The starting design is a 94-residue minibinder that lays its second and fourth helices against a bacterial ABM domain-containing protein.

Starting design: SFGLSADEAYDELMRRVENGEYQDPFFLVEEFMDILDDLVDKKEYKAAAKLYKKFMDYLKRRAPGDKFAEEAASFLLRYFKIYYAPYLSPYLNQ

Target: MNLLRVVRMTFEEKHIQDFINNFEENKQKIRHFEGCKHLELWQDAHNPCIFLTYSHWESEEKLNEYRKSELFGKVWKKTKPLFSEKAVAFSSFQKTLVE

Structure prediction before any mutation:
Amino acid sequence: MNLLRVVRMTFEEKHIQDFINNFEENKQKIRHFEGCKHLELWQDAHNPCIFLTYSHWESEEKLNEYRKSELFGKVWKKTKPLFSEKAVAFSSFQKTLVE
Amino acid sequence: SFGLSADEAYDELMRRVENGEYQDPFFLVEEFMDILDDLVDKKEYKAAAKLYKKFMDYLKRRAPGDKFAEEAASFLLRYFKIYYAPYLSPYLNQ
Repeated sequence: MNLLRVVRMTFEEKHIQDFINNFEENKQKIRHFEGCKHLELWQDAHNPCIFLTYSHWESEEKLNEYRKSELFGKVWKKTKPLFSEKAVAFSSFQKTLVE
Repeated sequence: SFGLSADEAYDELMRRVENGEYQDPFFLVEEFMDILDDLVDKKEYKAAAKLYKKFMDYLKRRAPGDKFAEEAASFLLRYFKIYYAPYLSPYLNQ
């Protein structure tokens, strides 16, 4: 069962475009990282400074291999200084699907 | 760290660890790296290397039977190689 991962990031307004450019540059590498099954970027409907990534991973082990990778380290190192608040993140499993 | 020395910031981090305030080992390591980054920015490499070893030794002692500590040590080792080895390795090889 895939692990569902949400990361919520809040940016300083002046840094929003830098974040978007960084995500656009790396999104295909992240999406095709071993164990990644799905990747979306959301912007909060009311606060344009808030963005969320929503991703699916084959397992927590695969998510952690990504988070230990040079790809993730490089992306996070560029992204973290752009925050106005600490990131919030959590992992879940799909308990129920309603069609 | 809010105006704290590196040692004071580390003591506060460890208080939060012992109070169970971290659920994701990545964020524990990330917050520890904030302390190292400050020392590296000040070119206090010997102090940074000492603190890195102190924290890694703690994680390794805890790691047998503790998956959280195992993952934290794994993250810290990987990020040390990427970000800190050029600055700190000379001070770890005595």

The site is rich in lysine and arginine. Binder helix 2 offers it a row of acidic side chains and sets Phe26 against target Arg67, Phe72 and Trp76, while helix 4 lies along the target from Asn64 to Lys77. All structures and binding outcomes here are computed, and none is measured. Each step alters the working design, the best binder so far.

## Step 1: Arg16 and Asp34

The modeled complex suggests that Arg16 to Tyr with Asp34 to Glu loosens binding. Tyr16, in helix 1, removes a positive charge near target Lys86 but finds no steady partner, and Glu34 keeps the salt bridge to target Lys80. These contacts do not explain the loss, and neither substitution is kept.

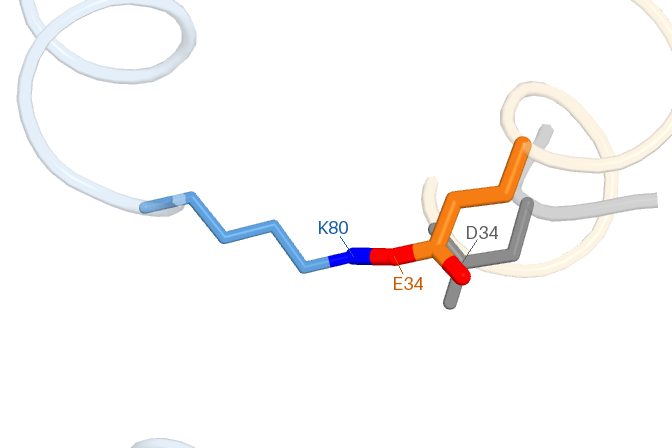
Asp34 to Glu beside target Lys80, with the old side chain gray, the new orange and the target residue blue. Throughout, dashed lines are the polar contacts of just the one model drawn; the text counts only contacts that most of the models share.

## Step 2: Phe75

With Phe75 to Val, affinity is expected to decrease. The helix 4 ring spans target Asn64, Arg67 and Lys68, whereas the smaller valine reaches only Lys68. Binder Phe26 also trades target Phe72 and Trp76 for Asn64 and Lys68. Phe75 stays.

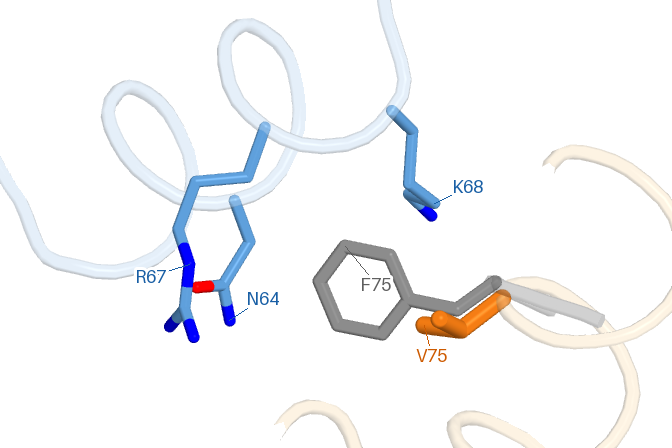
Phe75 to Val, with target Asn64, Arg67 and Lys68.

## Step 3: Glu30

The Glu30 to Asp form is predicted to grip more tightly and becomes the working design. From helix 2, both acids rest against target Trp76 and Lys80, hydrogen bonding to the first and forming a salt bridge with the second. The shorter side chain may make the same contacts while surrendering less freedom of motion.

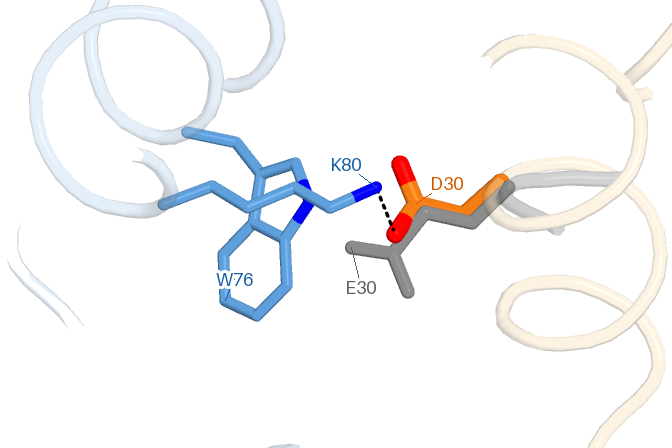
Glu30 to Asp, with target Trp76 and Lys80.

## Step 4: Asp30 and Arg78

Predicted affinity for Asp30 to Asn with Arg78 to Ala stays about the same. Asn30 keeps the hydrogen bond to target Trp76 and replaces the salt bridge to target Lys80 with hydrogen bonds. Ala78, like arginine, touches target Lys68. The two effects could be small or opposed, and the pair is not adopted.

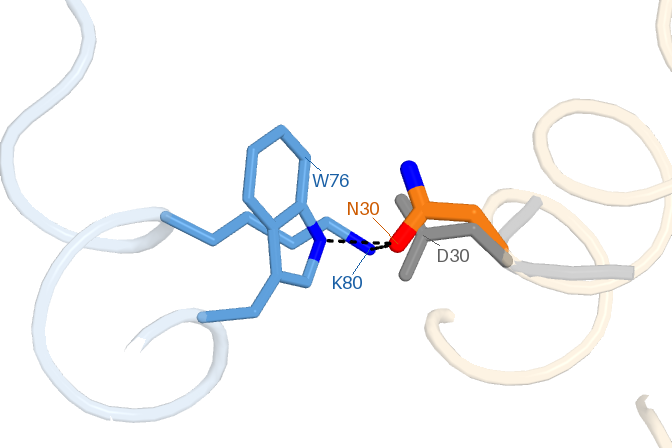
Asp30 to Asn, with target Trp76 and Lys80.

## Step 5: Phe75

If Phe75 to Gln is introduced, the target is expected to find the binder a far looser partner. Glutamine retains only the contact with target Lys68, and binder Ser74 loses its hydrogen bond to that lysine. Like valine, it apparently cannot replace the broad face of the ring, which is retained.

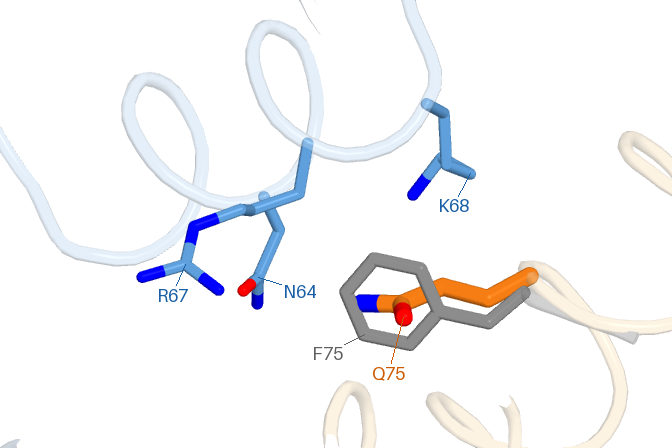
Phe75 to Gln, with target Asn64, Arg67 and Lys68.

## Step 6: Asp24

Asp24 to Trp counts as a heavy loss for predicted binding and is dropped. This loop aspartate forms salt bridges with target Arg5 and Arg67, which a bulky, neutral indole cannot do. The variant has no reliable modeled placement, so its contacts are unknown.

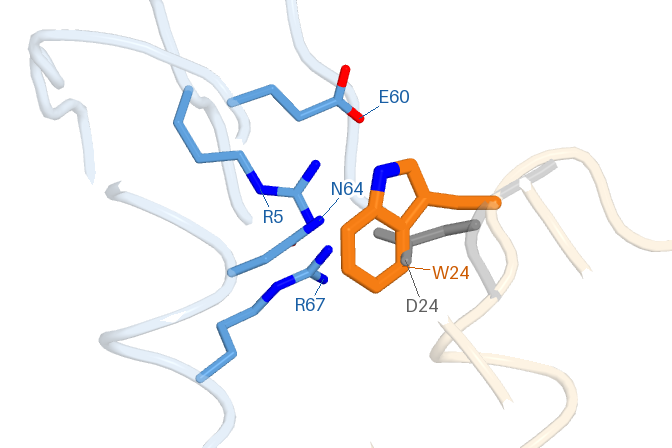
Asp24 to Trp overlaid on the earlier pose, with target Arg5, Glu60, Asn64 and Arg67.

## Step 7: Asp30

The model suggests that Asp30 to Phe greatly loosens binding. The ring still lies against target Trp76 and Lys80 and a backbone hydrogen bond to Lys80 appears, but the salt bridge and the hydrogen bond to Trp76 vanish. Nonpolar contact seems a poor exchange, and Asp30 stays.

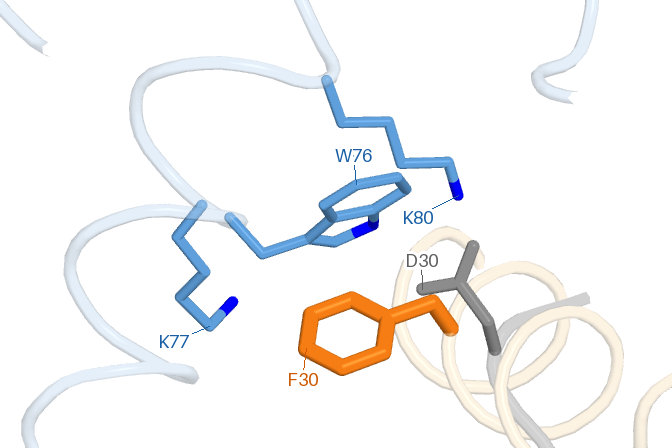
Asp30 to Phe, with target Trp76, Lys77 and Lys80.

## Step 8: Glu31

With Glu31 to Pro, affinity is expected to fall sharply. Proline cannot make glutamate's salt bridge to target Lys86 and, lacking a backbone amide hydrogen, may disturb helix 2. The modeled complex is too uncertain to separate these causes. Glu31 is retained.

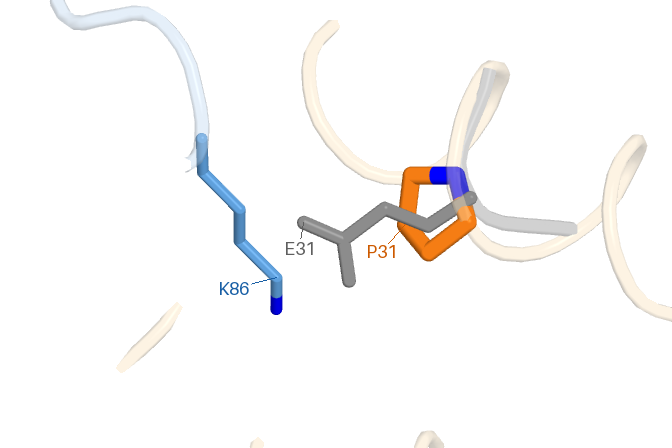
Glu31 to Pro overlaid on the earlier pose, with target Lys86.

## Step 9: Asp24

The Asp24 to Gly form is predicted to grip far less tightly and is set aside. It too cannot be placed reliably. Since the smallest residue and the largest both fare badly, the likely common cause is loss of the carboxylate that pairs with target Arg5 and Arg67.

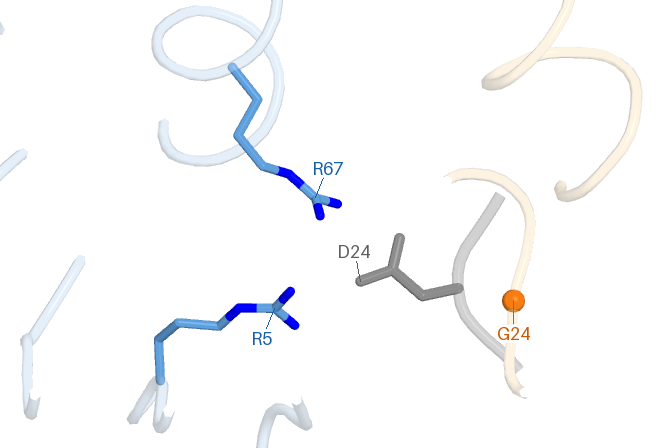
Asp24 to Gly overlaid on the earlier pose, with target Arg5 and Arg67.

## Step 10: Phe27 and Tyr83

Predicted affinity for Phe27 to Leu with Tyr83 to Glu goes down. Leu27 still meets target Trp76 but exchanges target Ala89 for Ala87 and Val88. Glu83 gains a salt bridge to target Lys77, giving up tyrosine's packing there and its hydrogen bond to the target Gly73 backbone. Either lost ring could be responsible, and neither substitution is kept.

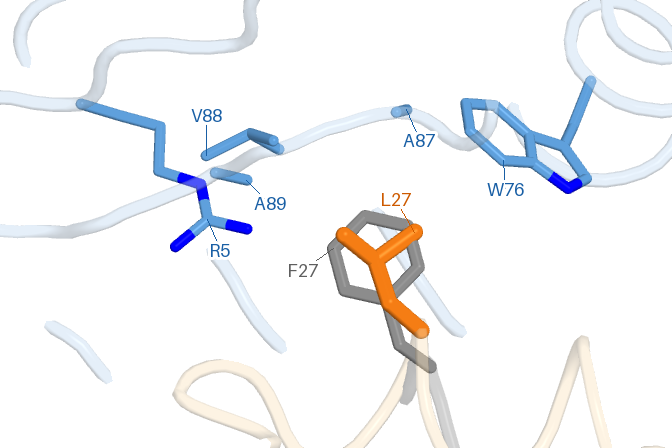
Phe27 to Leu, with target Trp76, Ala87, Val88 and Ala89.

## Step 11: Arg78

If Arg78 to Ala is made alone, the target is expected to find the binder a tighter partner, and the substitution is carried forward. Both residues touch target Lys68 from helix 4, so the gain plausibly comes from removing a positive charge beside that lysine. In step 4, Asn30 probably offset this benefit.

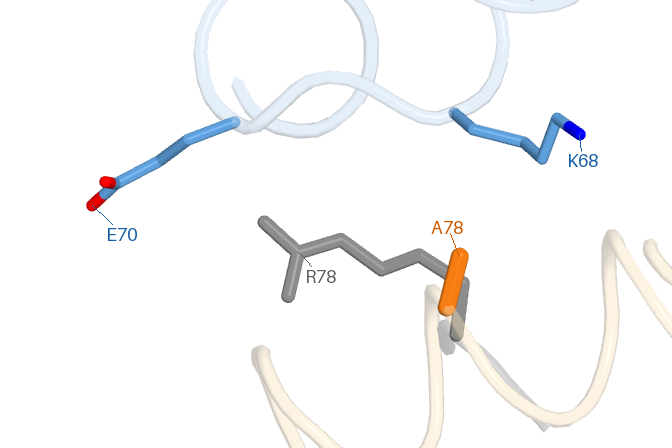
Arg78 to Ala, with target Lys68 and Glu70.

## Step 12: Glu31

Glu31 to Asp rates as roughly neutral for predicted binding. Either acid forms the salt bridge to target Lys86, whose flexible side chain can presumably accommodate the difference in reach. The working design keeps glutamate.

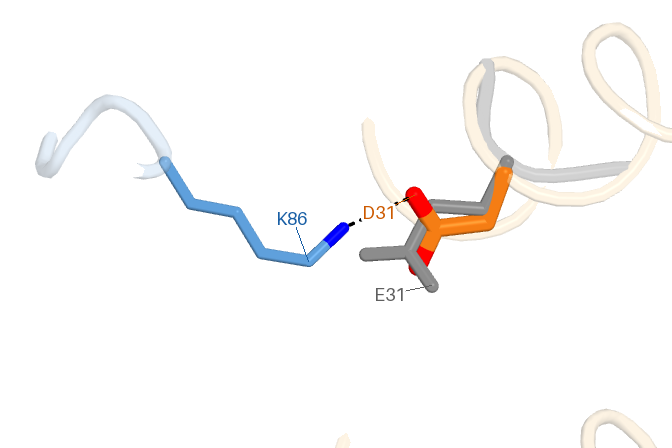
Glu31 to Asp, with target Lys86.

## Step 13: Phe26

The modeled complex indicates that Phe26 to Asp loosens binding severely. Aspartate gains a salt bridge to target Arg67 but abandons target Phe72 and Trp76, and binder Asp30 also loses its packing against Trp76. An added ion pair apparently cannot pay for uncovering this aromatic patch, so Phe26 stays.

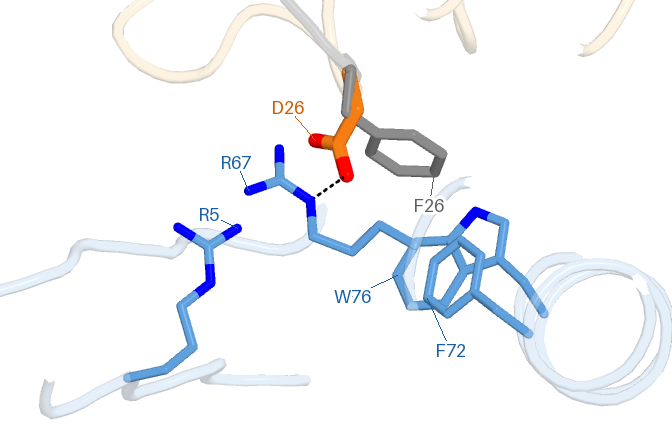
Phe26 to Asp, with target Arg67, Phe72 and Trp76.

## Step 14: Asp30

With Asp30 to Tyr, affinity is expected to drop steeply. Tyrosine leans on target Trp76 and Lys77, but despite its hydroxyl it reproduces neither the hydrogen bond to Trp76 nor the hold on target Lys80. The result echoes phenylalanine here, and aspartate remains.

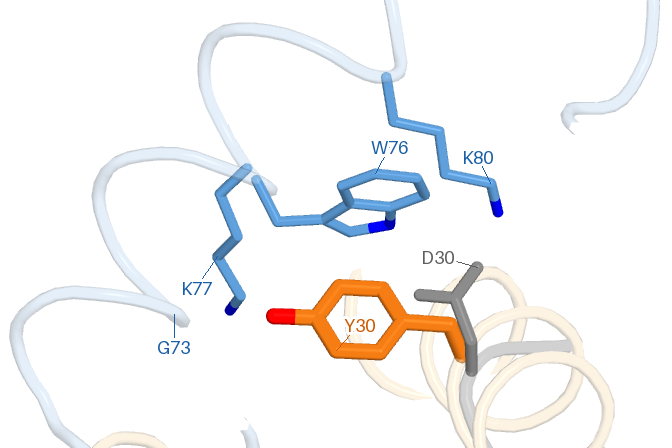
Asp30 to Tyr, with target Trp76, Lys77 and Lys80.

## Step 15: Glu31 and Tyr83

The form combining Glu31 to Asp and Tyr83 to Phe is predicted to grip more tightly, and both enter the working design. Asp31 keeps the salt bridge to target Lys86. Phe83 loses tyrosine's hydrogen bonds to the backbone of target Gly73 and Lys74, yet lies against both residues and target Lys77. Binder Asp30 adds a backbone hydrogen bond to target Lys80.

Because Asp31 alone is neutral in step 12, Phe83 is the likelier source of the gain, though the two may cooperate. The hydroxyl's bonds perhaps do not repay the cost of removing it from water.

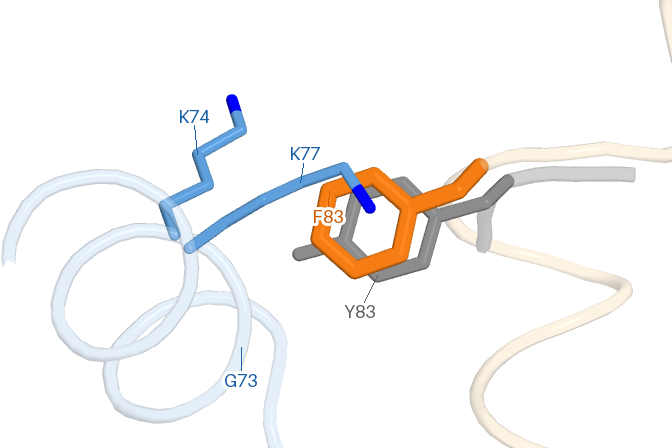
Tyr83 to Phe, with target Gly73, Lys74 and Lys77.

## Step 16: Asp37

Predicted affinity for Asp37 to Glu is essentially unchanged. Both acids pair with target Lys77 from helix 2, suggesting that this salt bridge tolerates an extra methylene. Asp37 is retained.

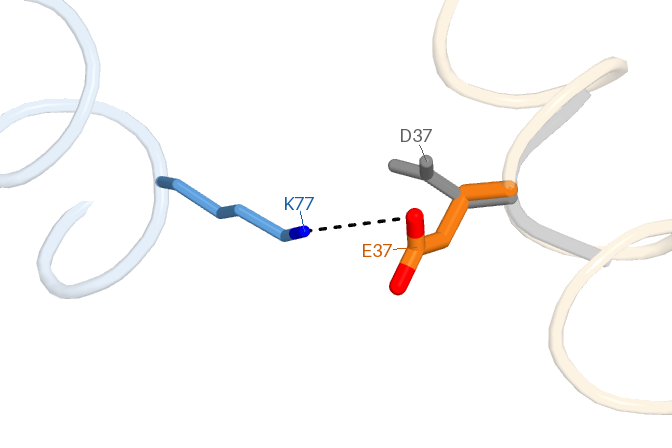
Asp37 to Glu, with target Lys77.

## Step 17: Asp30

If Asp30 to Leu is introduced, the binder is predicted to be a much looser partner. Leucine touches target Trp76 and Lys80 without any of aspartate's polar bonds, and binder Asp24 loses its salt bridge to target Arg5. Since leucine suffers as the larger rings do, the missing polar bonds probably matter more than size. Asp30 stays.

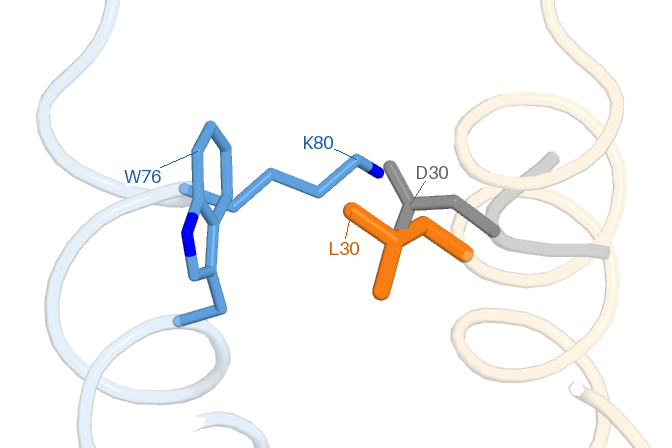
Asp30 to Leu, with target Trp76 and Lys80.

## Step 18: Arg16 and Ser74

Arg16 to Trp with Ser74 to Thr counts as about neutral for predicted binding. Trp16 removes the like charge near target Lys86 without making a lasting contact, while Thr74 only grazes target Lys68, to which serine hydrogen bonds. A gain and a loss may cancel, and neither substitution is adopted.

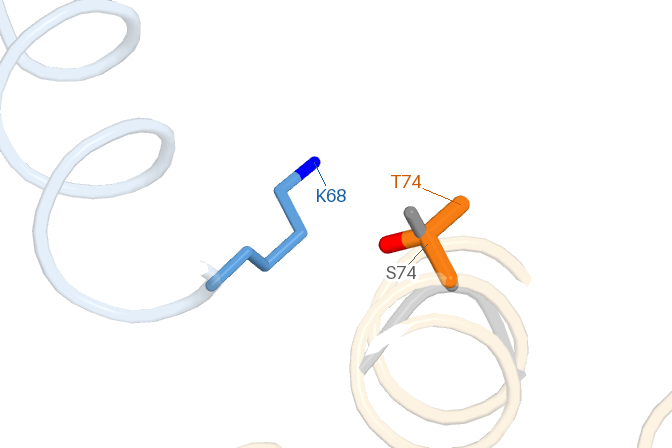
Ser74 to Thr, with target Lys68.

## Step 19: Met33

The model suggests that Met33 to Glu leaves binding much as it is. Methionine only brushes target Lys77, whereas glutamate forms a salt bridge with it and binder Tyr84 adds a hydrogen bond. That lysine already pairs with binder Asp37, so further partners may add little. Met33 remains.

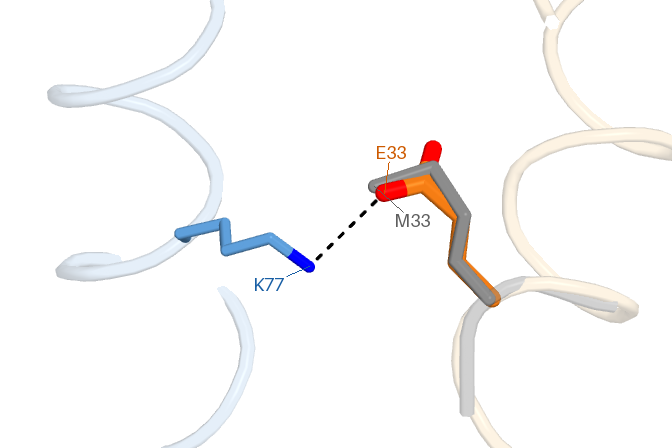
Met33 to Glu, with target Lys77.

## The final design and what the target favors

The best design is that of step 15, carrying Glu30 to Asp, Glu31 to Asp, Arg78 to Ala and Tyr83 to Phe. Its predicted binding is far better than that of the start, and its interface is modeled with confidence.

Final design: SFGLSADEAYDELMRRVENGEYQDPFFLVDDFMDILDDLVDKKEYKAAAKLYKKFMDYLKRRAPGDKFAEEAASFLLAYFKIFYAPYLSPYLNQ

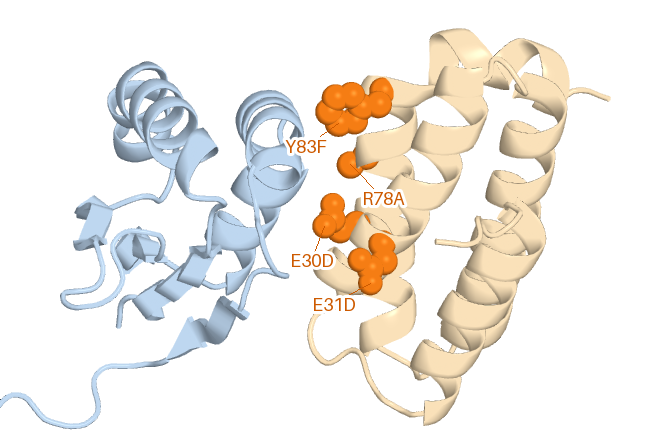
The final complex, with the target pale blue, the binder pale orange and side chains that differ from the start as orange spheres.

The predictions favor a binder that meets this basic surface with well-placed acids and aromatic rings. Asp24 pairs with target Arg5 and Arg67, and position 30 does best with a short carboxylate engaging target Trp76 and Lys80. Acids at binder positions 31, 34 and 37 meet target Lys86, Lys80 and Lys77 respectively, and either length serves at 31 and 37.

Among the rings, Phe26 covers target Phe72 and Trp76, and Phe75 spans target Asn64, Arg67 and Lys68. Phenylalanine also appears favored at binder positions 27 and 83, though that evidence comes from paired substitutions. At binder position 78, beside target Lys68, small, neutral alanine is preferred to arginine.

The predictions disfavor removing the acid at binder position 24, placing hydrophobic or aromatic residues at 30, putting proline at 31, and giving up the rings at 26 or 75. A new salt bridge brings no predicted gain where it costs aromatic contact or engages a lysine that is already paired.